# Fitting a nanobody to an ArsR/SmtB family regulator

The surface this nanobody covers is a helical stretch of an ArsR/SmtB family metalloregulator, together with nearby loops. Two adjacent cysteines, a methionine, leucines and prolines offer nonpolar contact among charged and polar side chains.

Target sequence: MAAKQKSFNMERFFQALGDNTRLRLLNLMGDQELCVCYFVEILGQSQPKISRHLAYLRNAGIVTARRDGKWMHYRIVMPPNEGAAQVLQQMLQWFKEEKTMQADRAKLTKACCMPEKFGTLQGVPLPTPVNSFPILASR

Starting nanobody: EVQLVESGGGQVETGGSLRLSCQASGSTSSIRAVAWFRQRPGKEREFVATIMFDDDSITYGSSVKGRFTISRDNAKSTVYLQMNSLKPEDTAVYYCYAGTAWSLSWGQGTQVTVSS

Structure prediction before any mutation:
């Protein structure tokens, strides 16, 4: 597995970022680990479609999955290539200026803080911070 | 980033009252909402109450509505949960949870024990 870090696939990385749904998924994850249920609720797309996009991101090395019983959680992982990592960080900062991305994040805050208003999120594990992820504290 | 510290937990008899505090530090002006959640023994975390900072709208979980009151003091960067008419089923670890536009933060929790 170490060999992949030395032969980073730049084309796959940029192809993974070339889709509006995948950009919105990355925006929602930010520095948090989220259950798939939040993506479905906020983006309004079917779970199979969301899962295919997440697989695309995972195969590109941009996100990782964690199984927690019946729940699948996703978080951003910083690419091992320094250039790719800087692109990803700048992209996530750029999202903070985009109205659609701001609206998605506002809906995430409401879903996490008022879960009774989102029936499909009852009993779903709440998002957790990813301590080593630098997006909101890029330093 | 925002850090949260809960306080005010303890033991109280049925019918009693407690006031929990959630004090925020760090980038507190970025906070959009503060919620209280609780985890009862053997159960998953459940929603208790939320206050939204933009319009001060408040929402309560059905099991606590009418008994608990959420409020805030902006000068102290603190959100309170006043818990009245406490019942043994209110025994739980209570967690403060804050959302900004770009991050979500948990406190470490404070234990509330209601004896019969």
């Amino acid at each position: 597995m170490a060999a992949k870090q030395k032969s980073f696939n730049m084309e796959r990385f940029f192809q993974a970022l070339g889709d509006n749904t995948r950009l919105r998924l990355l925006n929602l994850m930010g520095d948090q680990e989220l259950c798939v249920c939040y993506f479905v609720e906020i983006l309004g797309q079917s779970q199979p479609k969301i899962s295919r996009h997440l697989a695309y991101l995972r195969n590109a090395g941009i996100v990782t999955a964690r199984r927690d019983g019946k729940w699948m959680h996703y978080r951003i992982v910083m690419p091992p290539n320094e250039g790719a990592a800087q692109v990803l960080q700048q992209m996530l900062q750029w999202f903070k200026e985009e109205k659609t991305m701001q609206a998605d994040r506002a809906k995430l805050t409401k879903a996490c803080c008022m879960p009774e208003k989102f029936g499909t999120l009852q009993g779903v594990p709440l998002p957790t911070p990813v301590n080593s992820f630098p997006i909101l504290a890029s330093r | 980033e925002v850090q949260l510290v809960e306080s005010g937990g303890g033991q109280v008899e049925t019918g009693g009252s407690l006031r929990l505090s959630c004090q925020a530090s760090g980038s507190t002006s970025s906070i959009r909402a503060v919620a209280w959640f609780r985890q009862r023994p053997g159960k998953e975390r459940e929603f208790v109450a939320t206050i939204m900072f933009d319009d001060d709208s408040i929402t309560y979980g059905s099991s606590v509505k009418g008994r608990f009151t959420i409020s805030r003091d902006n000068a102290k960067s603190t959100v309170y949960l006043q818990m009245n008419s406490l019942k043994p089923e209110d025994t739980a670890v209570y967690y403060c949870y804050a959302g900004t536009a770009w991050s979500l933060s948990w406190g470490q929790g404070t234990q509330v024990t209601v004896s019969s």

Numbering is sequential along each chain, rather than by an antibody scheme. No binder here has been made or tested; all structures and outcomes are computed.

Initially, the binder's Ala33, Ala35, Thr50 and Tyr97 surround target Cys113, while its third binding loop, CDR3, reaches target Arg105 and Gln32. Each trial edits the running best.

## Trial 1: threonine 50 to isoleucine, threonine 100 to lysine

Our model estimates that these edits greatly diminish binding, so neither is kept. The binder's Thr50 hydrogen-bonds to the backbone of target Cys113, and its Thr100 backbone to target Thr109. Isoleucine lacks threonine's hydroxyl, a possible cost, but the variant cannot be placed reliably and either edit could be responsible.

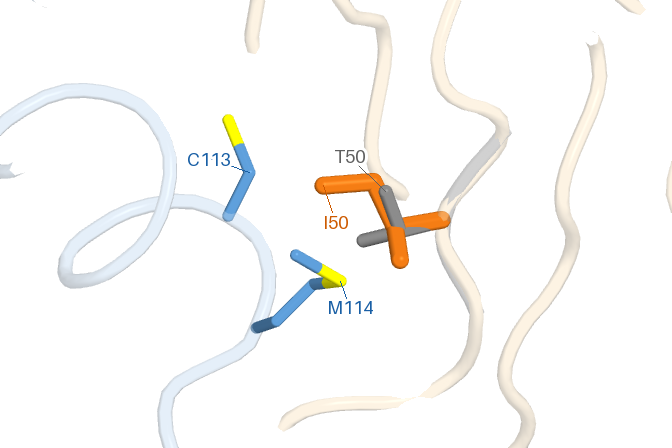
Threonine 50 to isoleucine, overlaid on the earlier pose, with the old side chain gray, the new orange, and target Cys113 and Met114 blue. Here and below, any dashes link polar atoms that lie close in one sampled model; some don't hold up in repeat predictions, and the text doesn't count them.

## Trial 2: threonine 59 to histidine, leucine 104 to phenylalanine

Adding His59 and Phe104 is expected to tighten binding, and both carry forward. In CDR2, His59 rests against target Met114 and Lys117, which threonine only grazes. In CDR3, Phe104 keeps target Gln32, Leu108 and Cys112 and adds Thr109, although the Pro127 contact and a backbone hydrogen bond to Gln32 drop away. Either ring may help by covering more surface.

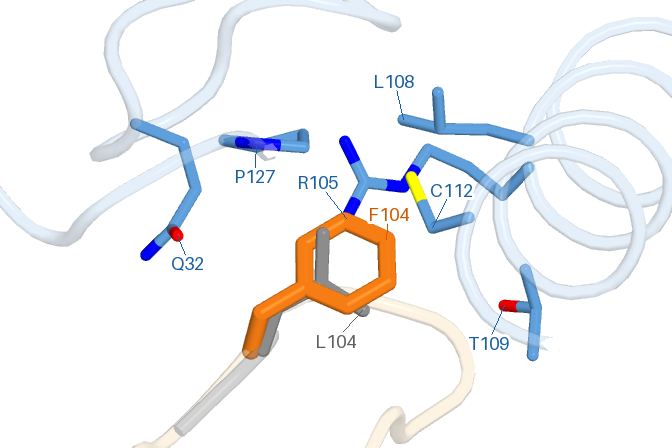
Leucine 104 to phenylalanine, with target Gln32, Leu108, Thr109 and Cys112.

## Trial 3: threonine 28 to valine, methionine 52 to phenylalanine

In the prediction, this variant looks like neither a better nor a worse binder than the running best, which stands. Position 28, in CDR1, makes no lasting contact either way. In CDR2, Phe52 touches target Lys110, Cys113 and Met114, where methionine meets only Met114. The contacts do not explain why this brings no gain.

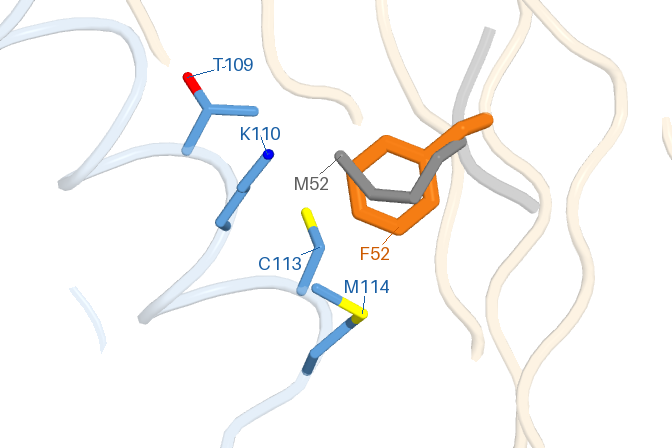
Methionine 52 to phenylalanine, with target Lys110, Cys113 and Met114.

## Trial 4: methionine 52 to phenylalanine, alanine 101 to leucine

The Phe52/Leu101 variant is predicted to bind more strongly and becomes the running best. Phe52 repeats its broader contact. In CDR3, Leu101 preserves the backbone hydrogen bond to target Arg105 and adds packing against Gln102, Arg105 and Ala106. The binder's Tyr97 also gains target Leu126. Comparison with trial 3 suggests that leucine's coverage of the helix matters, without strictly isolating it.

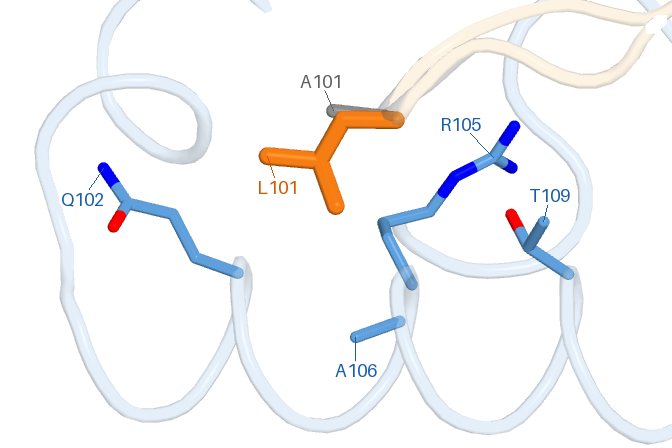
Alanine 101 to leucine, with target Gln102, Arg105 and Ala106.

## Trial 5: leucine 101 to glutamine, phenylalanine 104 to histidine

Our model estimates that Gln101 and His104 together diminish binding, and both are dropped. Gln101 trades leucine's packing for a hydrogen bond to the backbone of target Gln102. His104 retains only target Gln32, losing Leu108, Thr109, Cys112 and Pro127. Polar side chains seem poor substitutes for this nonpolar coverage.

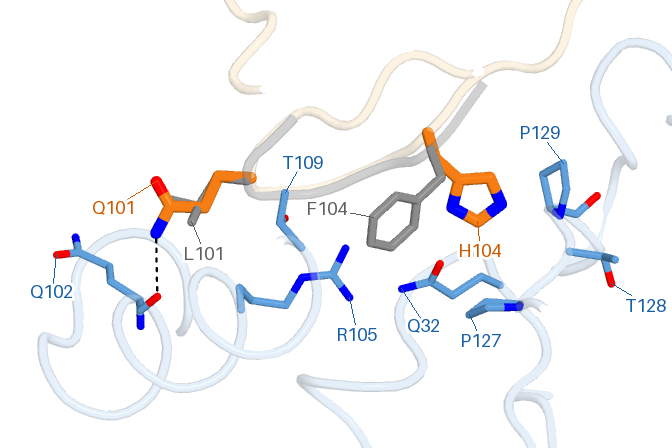
Leucine 101 to glutamine and phenylalanine 104 to histidine, with target Gln32, Gln102 and Arg105.

## Trial 6: alanine 33 to arginine, phenylalanine 52 to threonine

Adding Arg33 and Thr52 is expected to make binding much weaker, so the running best stays. Both original residues touch target Cys113, and the variant has no dependable modelled position. Introducing charge beside that cysteine, removing a ring, or both could be the cause.

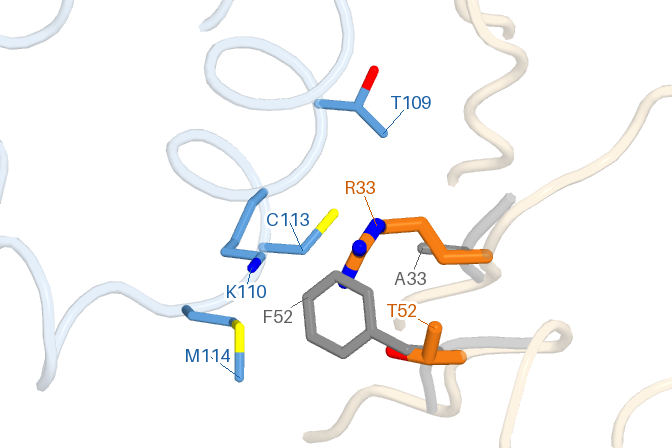
Alanine 33 to arginine and phenylalanine 52 to threonine, with target Lys110 and Cys113.

## Trial 7: alanine 33 to phenylalanine

The Phe33 variant looks like a better binder in the model and is kept. Alanine at this CDR1 position reaches only target Cys113, whereas the ring spans Thr109, Cys112 and Cys113, probably filling unused space.

Elsewhere, the binder's Asp54 gains a salt bridge to target Lys110, and its His59 a hydrogen bond to target Glu116, while binder Phe47, Tyr97 and Thr100 give up contacts. This single edit earns the credit, though some of its benefit may be indirect.

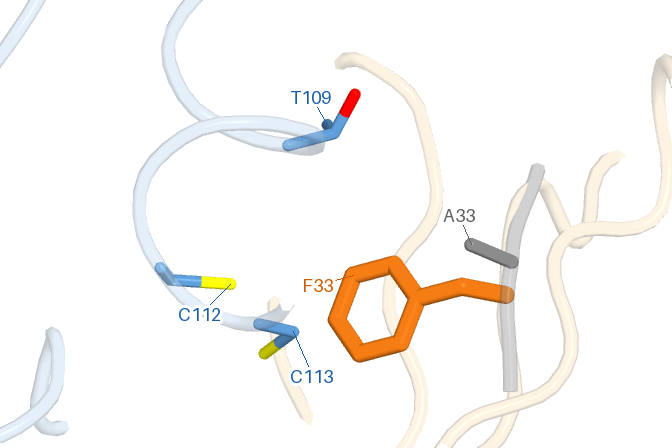
Alanine 33 to phenylalanine, with target Thr109, Cys112 and Cys113.

## Trial 8: aspartate 55 to glutamate

The Glu55 variant is predicted to bind on par with the running best and is not adopted. The longer CDR2 side chain forms a salt bridge with target Lys110, which Asp55 only brushes, but the binder's Asp54 loses its own. One bridge apparently replaces another.

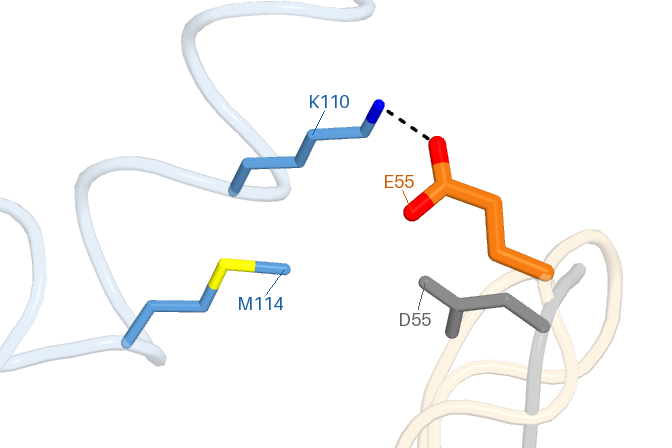
Aspartate 55 to glutamate, with target Lys110 and Met114.

## Trial 9: arginine 32 to lysine, serine 103 to histidine

Our model estimates that Lys32 and His103 together boost binding, and both carry forward. In CDR1, Arg32 skims the target and Lys32 makes no lasting contact. In CDR3, His103 replaces a marginal serine, hydrogen-bonding to target Asp31 and lying against Asp31 and Pro129. The binder's Phe104 also regains target Cys112. The new loop contacts offer a plausible explanation, but neither edit is tested alone.

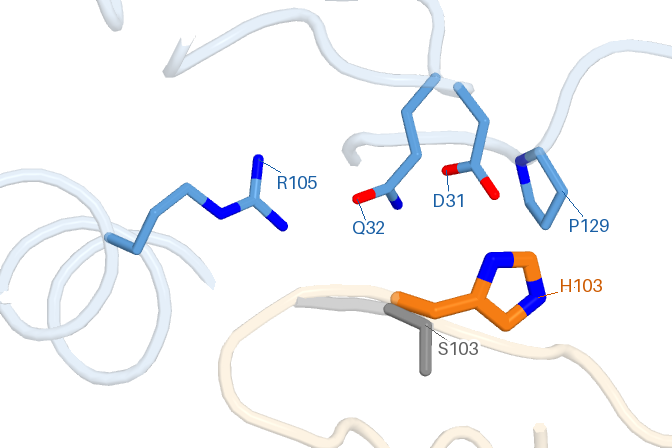
Serine 103 to histidine, with target Asp31 and Pro129.

## Trial 10: histidine 103 to serine, phenylalanine 104 to leucine

Restoring Ser103 and Leu104 is expected to make binding much weaker, so neither is kept. Serine loses the hydrogen bond to target Asp31 and the Pro129 contact. Leucine holds target Gln32 and Pro127 but releases Leu108, Thr109 and Cys112. Together, the rings appear to link the target's loops and helix.

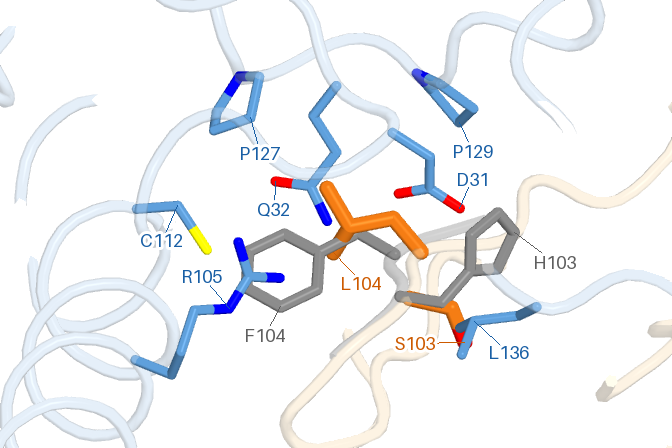
Histidine 103 to serine and phenylalanine 104 to leucine, with target Asp31, Gln32, Cys112 and Pro129.

## Trial 11: phenylalanine 33 to tryptophan, leucine 101 to methionine

The Trp33/Met101 variant looks like a far worse binder in the prediction and is set aside. No trustworthy arrangement emerges. Tryptophan may be too bulky beside target Cys112 and Cys113, or flexible methionine may fit target Gln102 and Ala106 less well than leucine.

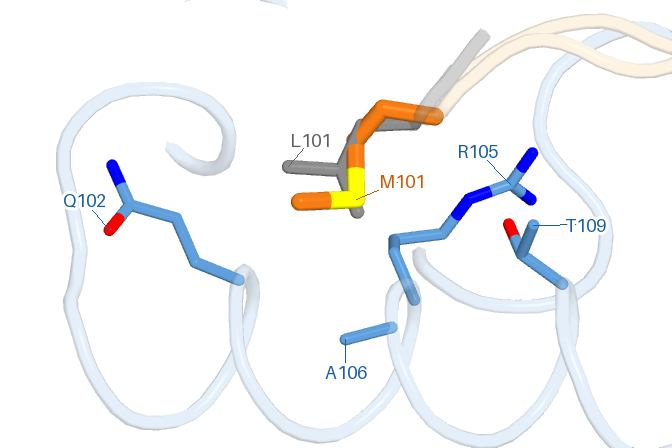
Leucine 101 to methionine, with target Gln102, Arg105 and Ala106.

## Trial 12: phenylalanine 52 to alanine, tyrosine 97 to asparagine

The Ala52/Asn97 variant is predicted to bind far more weakly and is discarded. Neither smaller residue holds a steady contact. Both rings' packing around target Cys113 disappears, as does tyrosine's hydrogen bond to the target Pro127 backbone. The binder's Thr50 also loses its hydrogen bond, suggesting that these neighbours support one another.

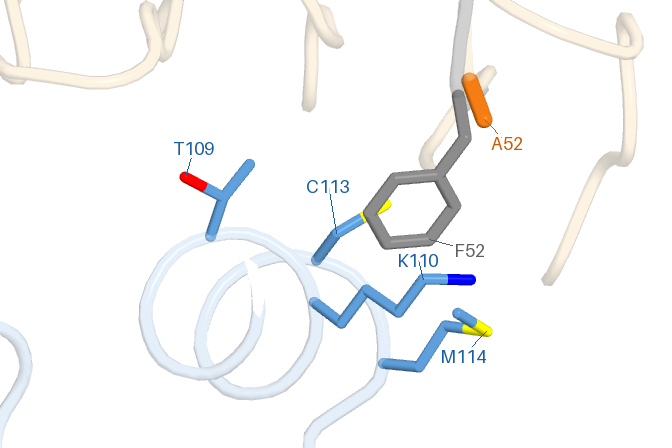
Phenylalanine 52 to alanine, with target Lys110, Cys113 and Met114.

## Trial 13: leucine 101 to tyrosine

Our model estimates that Tyr101 diminishes binding, so leucine stays. The backbone hydrogen bond to target Arg105 survives, but packing shrinks to target Ala106, and the binder's Phe104 loses target Cys112. A long, flat side chain seems to suit this helix surface less well than leucine does.

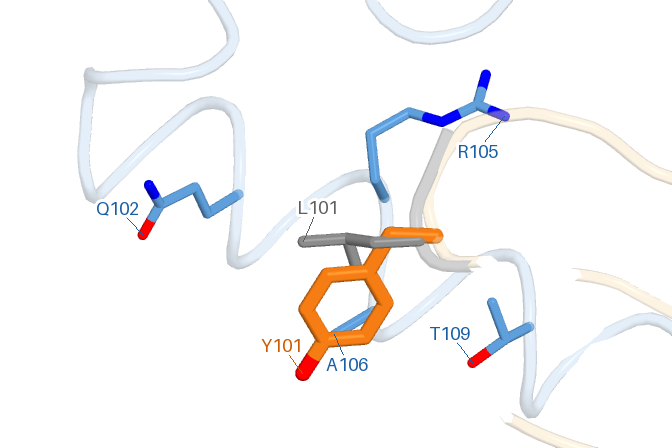
Leucine 101 to tyrosine, with target Gln102, Arg105 and Ala106.

## Trial 14: aspartate 54 to glycine, leucine 101 to valine

Adding Gly54 and Val101 is expected to weaken binding greatly, and both are rejected. The variant's placement is uncertain. Glycine cannot form the salt bridge to target Lys110 and may loosen CDR2, while valine may fall short of the helix that leucine reaches.

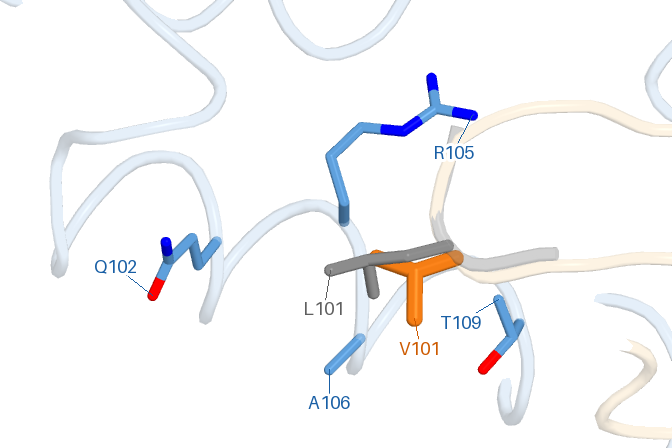
Leucine 101 to valine, with target Gln102, Arg105 and Ala106.

## Trial 15: phenylalanine 33 to glutamine, tyrosine 97 to tryptophan

As modelled, this variant looks like a far worse binder than the running best, which stands. Both new residues touch only target Cys113, abandoning Thr109, Cys112, Leu126 and Pro127. The binder's Phe47 gains that cysteine, but its Thr50 and Phe52 lose it, suggesting a disrupted fit.

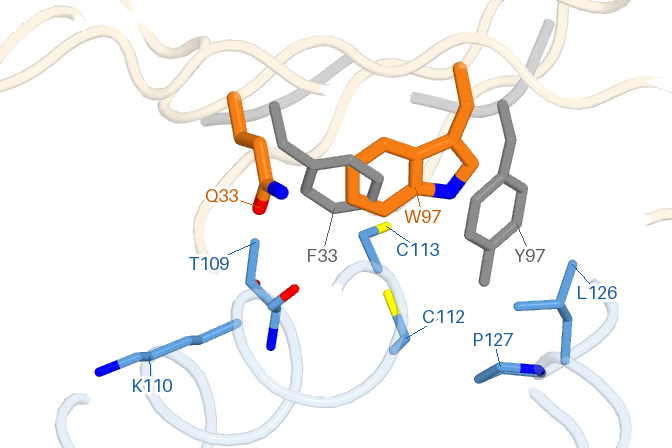
Phenylalanine 33 to glutamine and tyrosine 97 to tryptophan, with target Cys112, Cys113, Leu126 and Pro127.

## What this target wants from a binder

The overall best design comes from trial 9 and is predicted to bind far better than the start. It carries Lys32, Phe33, Phe52, His59, Leu101, His103 and Phe104.

Final sequence: EVQLVESGGGQVETGGSLRLSCQASGSTSSIKFVAWFRQRPGKEREFVATIFFDDDSIHYGSSVKGRFTISRDNAKSTVYLQMNSLKPEDTAVYYCYAGTLWHFSWGQGTQVTVSS

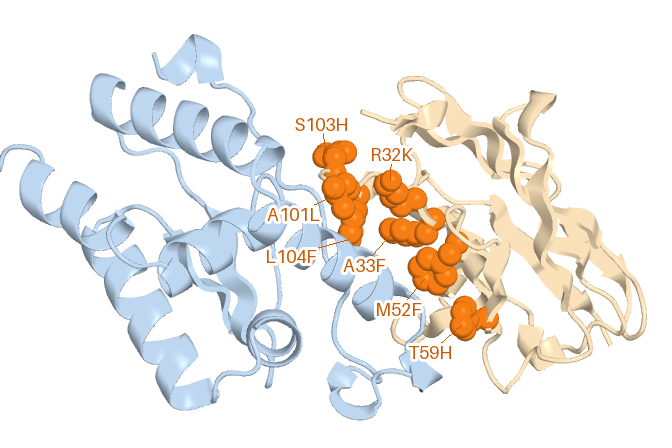
The final complex, with the target pale blue, the binder pale orange and changed side chains as orange spheres.

The predictions favor enclosing target Cys113 with the binder's aromatic Phe33, Phe52 and Tyr97, alongside a hydrogen bond from Thr50. In CDR3, they favor leucine at 101 beside the unchanged Trp102 on the target helix, and phenylalanine at 104 between helix and loops. Polar partners complete the interface: binder Asp54 with target Lys110, binder His59 with target Glu116, and binder His103 with target Asp31.

The predictions disfavor small or polar replacements at the main packing positions, and also extra bulk such as tryptophan at 33 or 97 and tyrosine at 101. Only the last is tested alone, so the other warnings rest on paired edits. Throughout, matching the local shape appears to matter more than size.